The target is the beta-lactamase-inhibitor-like PepSY-like domain-containing protein of Deminuibacter soli.

Target sequence: MTTAAFADGKVNAKALNHFKTNFKNAEGVEWKNNADYTRASFTWNNQHMEVFYDENGEILASSRAITLKELPINAQAKLDGKYSEYTATEAIELNSEKDGMSYYVSLVKDNTKLVLQIATDGSMSIFKKSHL

Starting nanobody, numbered sequentially along the chain: QVQLQESGGGLVQPGGSLRLSCAASGSIPVNAVLGWYRQPPGKQREWVATIIILFGISYADSVKGRFAISRDNAKNTVYLQMNDLKPEDTAVYYCNAEYGSDDSWGQGTQVTVSS

Predicted complex (target, then binder):
Amino acid sequence: MTTAAFADGKVNAKALNHFKTNFKNAEGVEWKNNADYTRASFTWNNQHMEVFYDENGEILASSRAITLKELPINAQAKLDGKYSEYTATEAIELNSEKDGMSYYVSLVKDNTKLVLQIATDGSMSIFKKSHL
Amino acid sequence: QVQLQESGGGLVQPGGSLRLSCAASGSIPVNAVLGWYRQPPGKQREWVATIIILFGISYADSVKGRFAISRDNAKNTVYLQMNDLKPEDTAVYYCNAEYGSDDSWGQGTQVTVSS
Repeated sequence: MTTAAFADGKVNAKALNHFKTNFKNAEGVEWKNNADYTRASFTWNNQHMEVFYDENGEILASSRAITLKELPINAQAKLDGKYSEYTATEAIELNSEKDGMSYYVSLVKDNTKLVLQIATDGSMSIFKKSHL
Repeated sequence: QVQLQESGGGLVQPGGSLRLSCAASGSIPVNAVLGWYRQPPGKQREWVATIIILFGISYADSVKGRFAISRDNAKNTVYLQMNDLKPEDTAVYYCNAEYGSDDSWGQGTQVTVSS
């Protein structure tokens, strides 16, 4: 099944019902279907969100663009210390049924880009390091 | 805007293996949905495999147990390992990345399985 170009009313009814109930006032909603998921991309409370539903309308995973102030407080402190010379360019909250909640922060310094994976207890690991 | 380029296609005998690579020009977003699709001769493009937000992997029934999708975040690359290839796997293979409202597709790489 192709993506959103065919969202002419072929959204899973259970996913649509959950969405309408839980994300009132969502803006710019786009739906995409695949063989094994239904995806909603939208803005809610001024934050970009993506929600993935299974065939039963249950949430498989979601992502939310966040600010650094929404990270665990000890992670914020580590960013201000160890990574004080980096500029944060993006922060994302990921939640999945399988793995629970985690955060990803993109940092840039000179020609180096880091993506940190941050757990809910504030512990960090390097998810990705690249040179720009 | 992520640009994608597939490689690794070619001619292979039935039962053989190939590994397709999809290199991205720029960071693939952490929350991207990554996939492989294929277009057999004279047919419509069909789904092959998907990675959903770092943790969900699924496959079309026709390739389950023979194909494996993976990603290497450090190399900014998505792979499709294809084993036990059959003539019906002959197609142009495309990689795809979805993030937010954006869709990126590669130009495709030809895989031909012929005895």

All structures and outcomes here are computed predictions, and none has been confirmed by experiment.

## Design 1: positions 31, 50 and 58

N31→S/T50→I/S58→G is far inferior to the starting nanobody by the score. In the parent, N31 of CDR1 hydrogen-bonds to target S63, while in CDR2 S58 bonds to target D36 and T50 grazes target N34 and Y37. Losing polar anchors may explain the drop, but the mutant cannot be placed reliably.

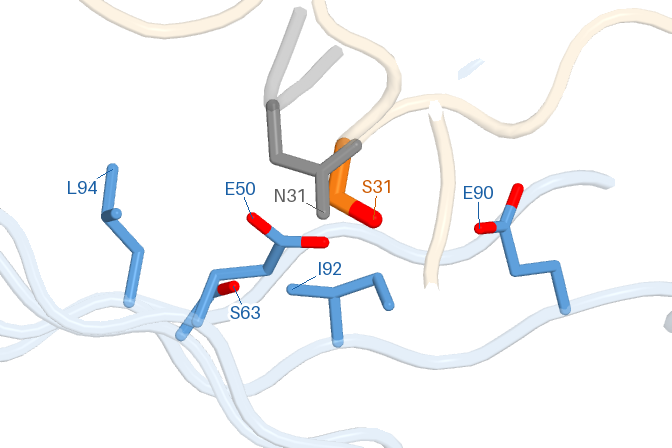
N31→S near target E50, S63 and E90, with the old side chain gray, the new one orange and the target's residues blue. The close-ups each come from a single predicted structure, whose polar contacts are dashed; the discussion ignores those that don't recur across predictions.

## Design 2: position 100

G100→F reduces predicted binding. This CDR3 glycine bonds through its backbone to target S41 and E50. A bulky ring might disturb that close approach, although the new binding mode is too uncertain to tell.

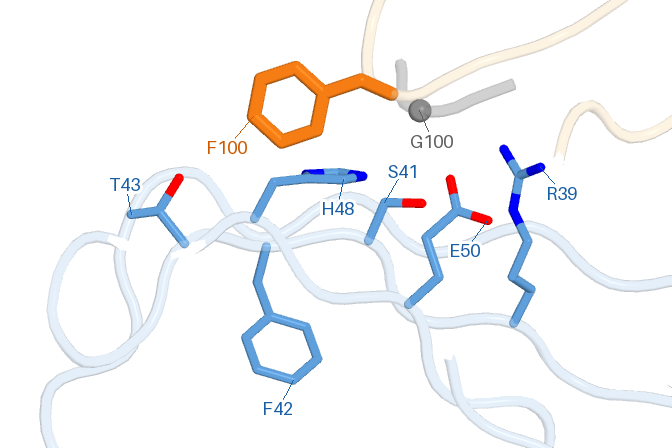
G100→F beside target R39, S41, H48 and E50.

## Design 3: positions 30, 32 and 54

V30→P/A32→S/L54→V is inferior by the score. V30 of CDR1 rests on target Y104, L54 of CDR2 lies against target Y104 and F127, and A32 has no consistent partner. A shorter residue at 54 may cover the aromatic pair less well, but the model gives no dependable arrangement to check.

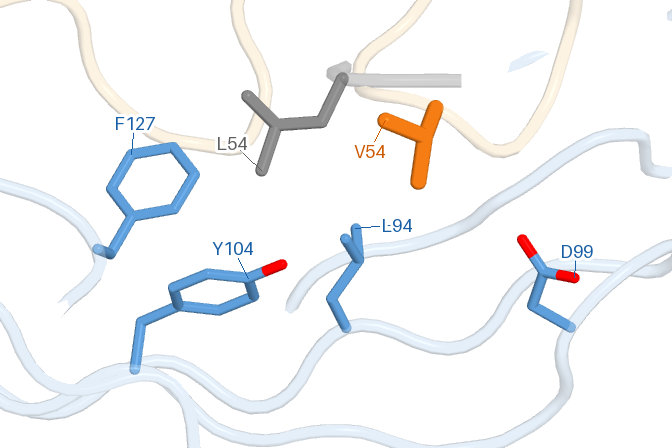
L54→V near target L94, Y104 and F127.

## Design 4: position 99

With Y99→R, predicted binding is improved. The CDR3 tyrosine only brushes target R39 and E50, whereas arginine forms a salt bridge with target E90. Its long, positive side chain appears to turn a marginal position into an anchor. Binder S27 also gains a hydrogen bond to target K128. This design becomes the parent.

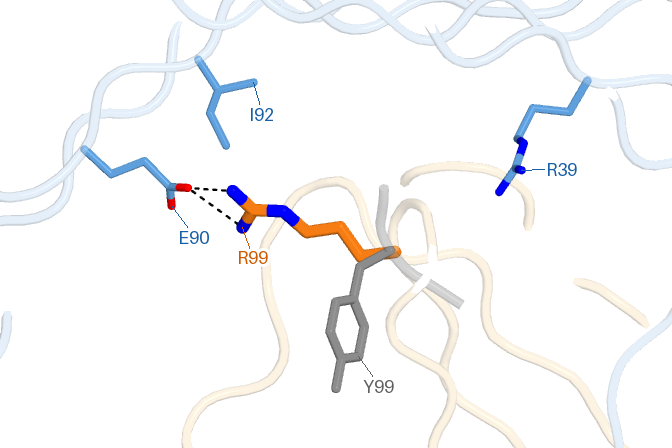
Y99→R with target R39, E90 and I92.

## Design 5: positions 30, 32 and 100

V30→P/A32→S/G100→F greatly reduces predicted binding. P30 keeps valine's contacts with target Y104 and F127, S32 finds no partner, and F100 adds contact with target H48, M49, E50 and A65. However, the binder moves, losing hydrogen bonds from its S27 to target K128 and from its framework Y37 to target N34. The rearrangement may cost more than the ring adds.

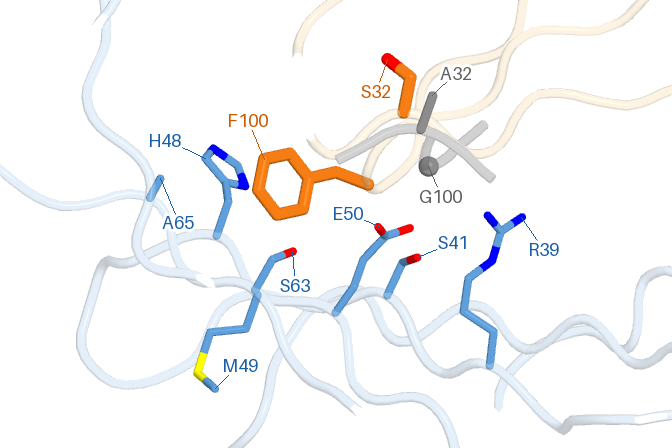
G100→F and A32→S, with target R39, H48, E50 and S63.

## Design 6: positions 33, 52 and 103

By the score, V33→G/I52→F/D103→S is inferior. V33 of CDR1 and I52 of CDR2 jointly cover target Y37 and F52. Glycine gives up its share, while the new phenylalanine keeps both contacts and reaches target R39. Position 103 in CDR3 is unengaged either way. The binder settles differently, suggesting that one large side chain does not replace two smaller ones here.

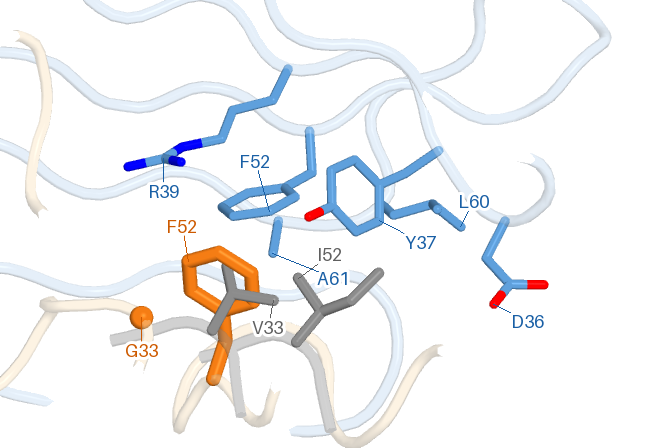
I52→F and V33→G beside target Y37, R39 and F52.

## Design 7: position 30

V30→P leaves predicted binding essentially unchanged, and the parent keeps valine. Proline, similarly compact and nonpolar, meets the same target Y104 and F127, while hydrogen bonds to target K128 are exchanged for others. The loss in design 5 therefore probably involves its other mutations.

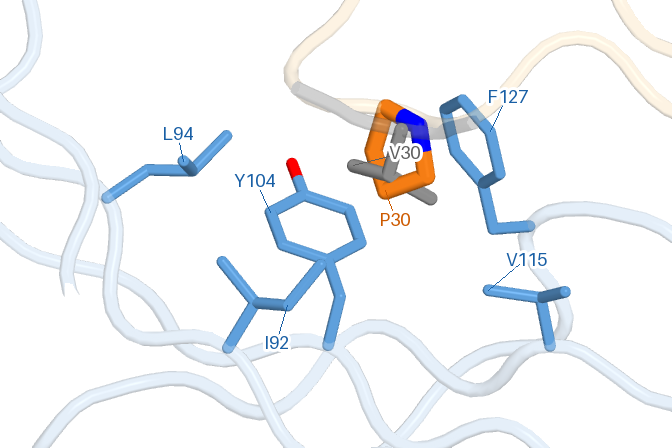
V30→P against target Y104 and F127.

## Design 8: positions 53, 56 and 100

I53→F/G56→T/G100→F is far superior by the score. In CDR2, isoleucine 53 touches target F52 and L94, and phenylalanine extends this to A61, S62 and S63. T56 skims target L60, A61 and S96, where glycine had no partner. F100 keeps a backbone bond to target R39 and lies against H48 and E50. Broader coverage of the target's strands plausibly outweighs the lost bond from binder N31 to target S63, though this design alone cannot divide the credit. All three mutations pass into the new parent.

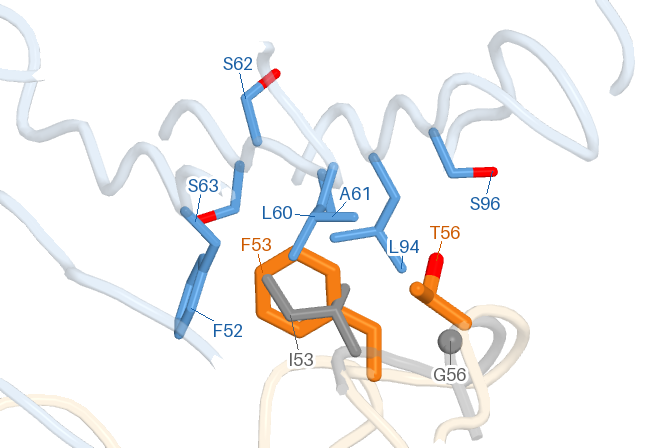
I53→F and G56→T with target F52, L60, A61, S63 and L94.

## Design 9: positions 28, 54 and 100

Predicted binding is sharply reduced by I28→L/L54→S/F100→S. In CDR1, L28 gains a backbone bond to target K128. S54, however, loses target Y104 and hardly reaches F127, and S100 loses both the bond to target R39 and the contact with H48 and E50. Small polar residues probably leave both surfaces poorly covered.

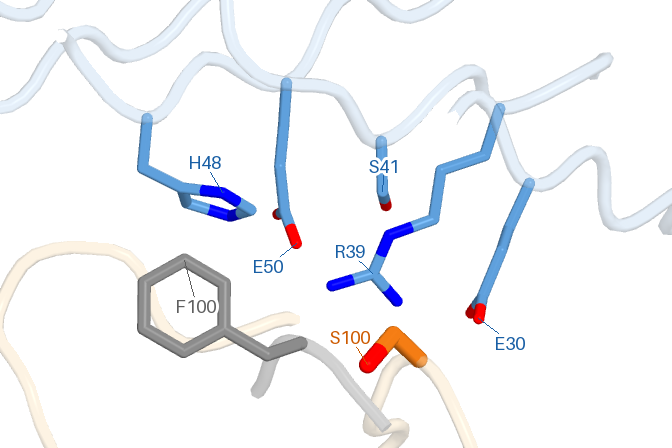
F100→S near target R39, H48 and E50.

## Design 10: position 98

E98→W is far inferior by the score. This CDR3 glutamate forms salt bridges with target K32 and R39. Tryptophan touches both, plus target S41, but cannot balance their charge, and neighboring contacts rearrange. The site appears to need a negative charge more than bulk.

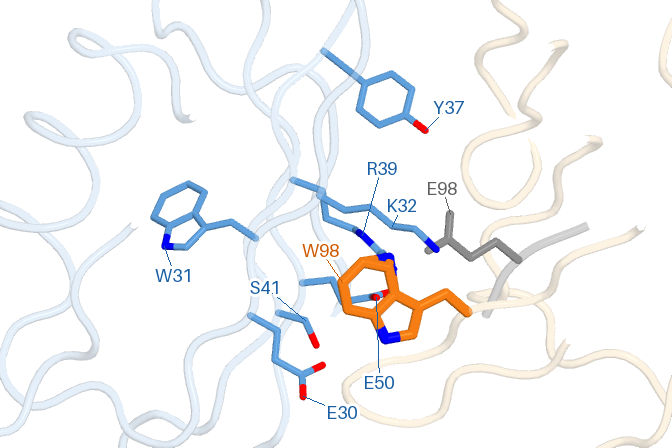
E98→W beside target K32, R39 and S41.

## Design 11: positions 53, 56 and 99

For F53→T/T56→W/R99→D, predicted binding is greatly reduced. T53 retains only target L94, and W56 leans on target L60. D99 trades the salt bridge with target E90 for one with R39. Neither new contact appears to make up for the missing ring and arginine.

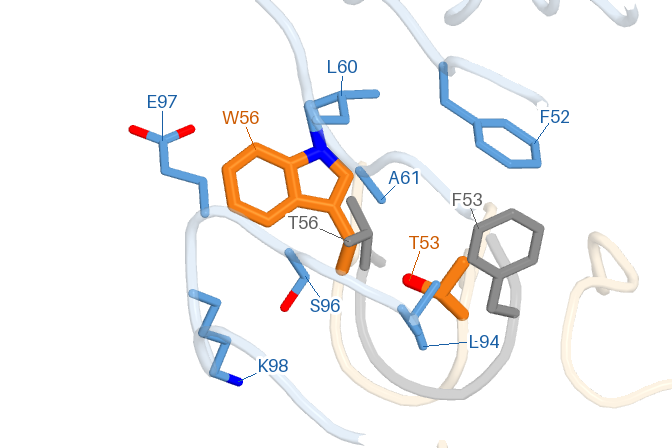
F53→T and T56→W with target F52, L60 and L94.

## Design 12: position 30

V30→F is inferior by the score. The ring keeps valine's contacts with target L94, Y104 and F127 and adds I92 and V115, but binder S27 loses its bond to target K128. Since proline is tolerated in design 7, extra bulk is a plausible cause.

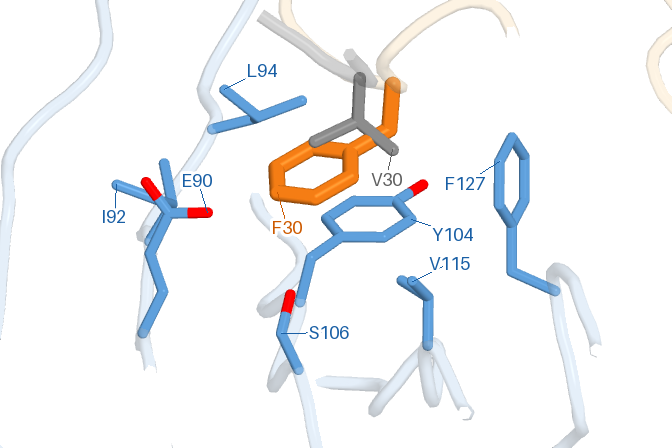
V30→F among target I92, L94, Y104, V115 and F127.

## Design 13: positions 27, 50 and 101

S27→T/T50→S/S101→Y reduces predicted binding. T27 touches target K128 without serine's hydrogen bond, and S50 bonds to target Y37 instead of D36. In CDR3, Y101 swaps a bond to target E30 for one to the G28 backbone. The binder's framework also loses its links from Y37 to target N34 and from W47 to target A35. The original polar network seems to fit better.

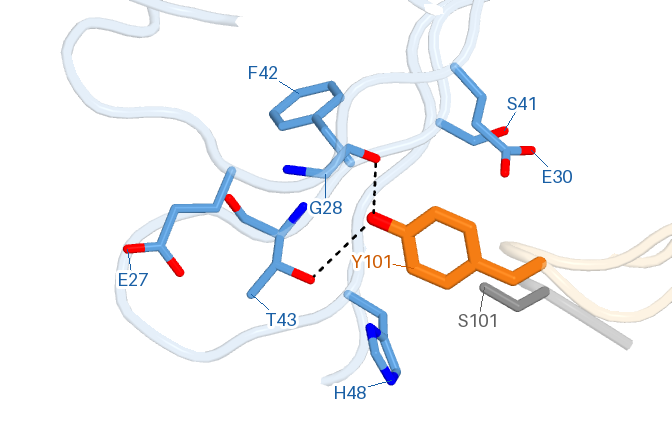
S101→Y near target G28, E30 and S41, with the old binder laid onto the new pose.

## Design 14: positions 28, 50 and 100

The score rates I28→F/T50→I/F100→L inferior. F28 loses isoleucine's faint contact with target K128, and I50 touches target Y37 but lacks a hydroxyl for D36. L100 preserves phenylalanine's contacts, so the cause may lie elsewhere. As in design 13, replacing T50 accompanies loss of the framework bond to target N34.

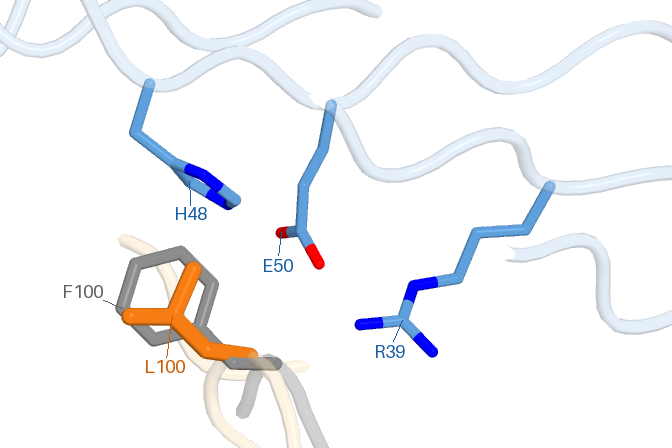
F100→L with target R39, H48 and E50.

## Design 15: positions 28, 52 and 55

With I28→F/I52→L/F55→V, predicted binding is reduced. F28 again has no partner, and L52 keeps target F52 but exchanges target Y37 for A61. In CDR2, V55 retains target D99 and loses L94. Thinner hydrophobic coverage may be responsible, even though binder N31 regains its bond to target S63.

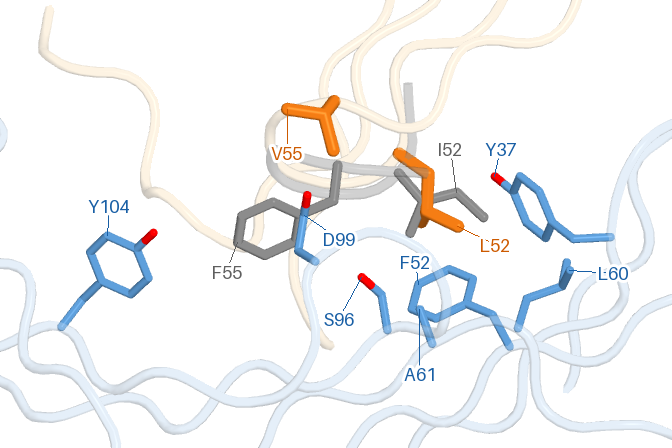
I52→L and F55→V near target Y37, F52, A61 and D99.

## Design 16: position 53

The reversion F53→I is far inferior by the score. Isoleucine keeps target F52 and L94 but misses A61, S62 and S63, and binder F100 loses its backbone bond to target R39. This isolates F53 as a major contributor to design 8. Its broad ring may also seat the binder so that F100, unfavorable alone in design 2, can fit.

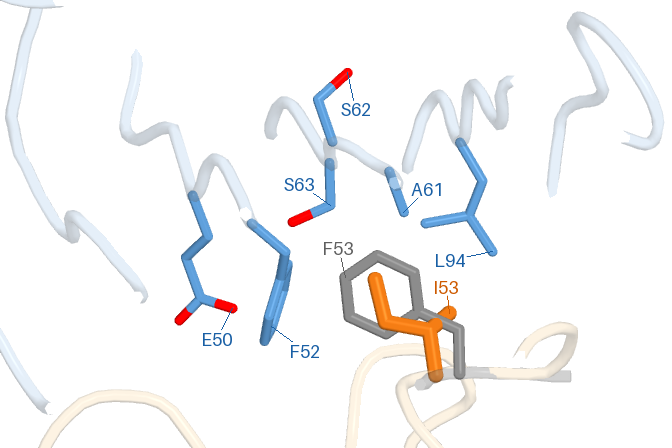
F53→I over target F52, A61, S62, S63 and L94.

## Design 17: position 55

F55→I reduces predicted binding. Phenylalanine spans target L94 and D99, whereas isoleucine contacts target K98 and D99. Like valine in design 15, it misses L94, suggesting that the ring's reach matters.

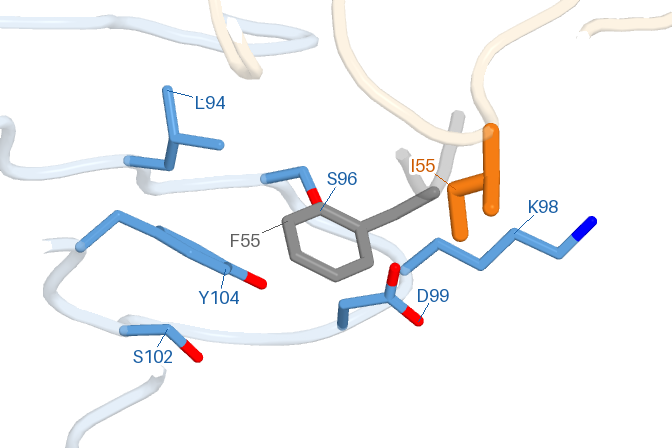
F55→I near target L94, K98 and D99.

## Design 18: positions 27, 52 and 53

S27→D/I52→L/F53→N is inferior by the score. D27 replaces a hydrogen bond to target K128 with salt bridges to K113 and K128. L52 again leaves target Y37, reaching L60 and A61, while N53 keeps only target L94. Binder F100 loses its bond to target R39. The new charge pairs may soften the loss of the ring, but they are not tested alone.

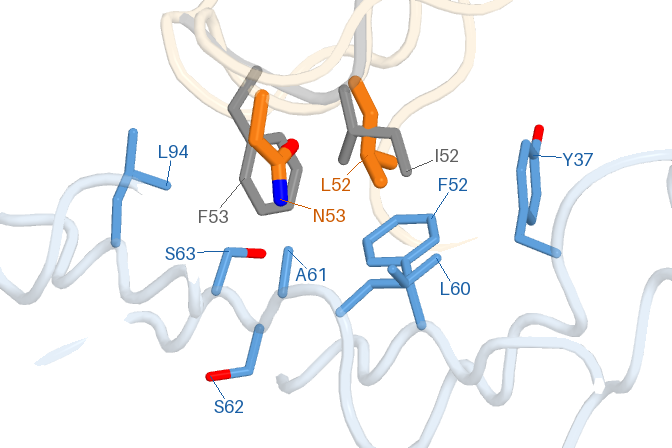
F53→N and I52→L with target Y37, F52, A61 and L94.

## What the predictions favor

Design 8 is the best overall. It carries I53→F/G56→T/Y99→R/G100→F, is far superior to the start by the score, and has a confidently modelled interface.

Final sequence: QVQLQESGGGLVQPGGSLRLSCAASGSIPVNAVLGWYRQPPGKQREWVATIIFLFTISYADSVKGRFAISRDNAKNTVYLQMNDLKPEDTAVYYCNAERFSDDSWGQGTQVTVSS

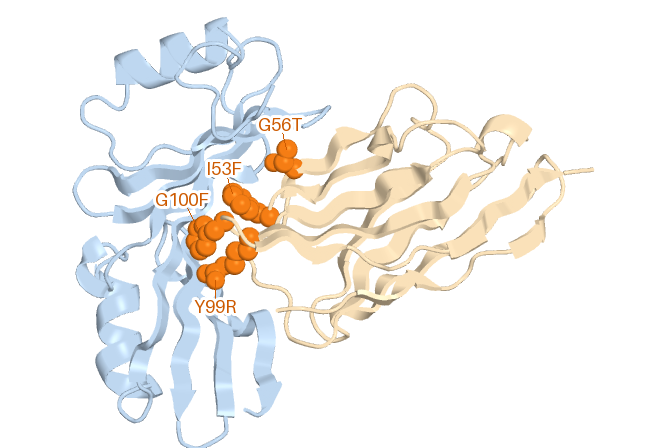
The whole final complex, with the target pale blue, the binder pale orange and the side chains that differ from the start as orange spheres.

The predictions favor a hydrophobic center with matched charges beside it. The best-supported choices are phenylalanine at binder position 53, spread over target F52, A61 to S63 and L94; glutamate at 98 for target K32 and R39; and arginine at 99 for target E90. Phenylalanine at 55 is preferred for reaching target L94, and position 30 suits a compact nonpolar residue against target Y104 and F127.

Evidence from combined mutations is weaker. It favors keeping binder V33 and I52 over target Y37 and F52, L54 against target Y104 and F127, and T50 and S58 as hydrogen-bond partners for target D36. F100 appears useful only in a design that also has F53, and the contribution of T56 is unresolved.

The predictions argue against shrinking the CDR2 rings, removing the CDR3 charge pairs or adding bulk merely to touch more of the target, as tryptophan at 98 and phenylalanine at 30 both illustrate.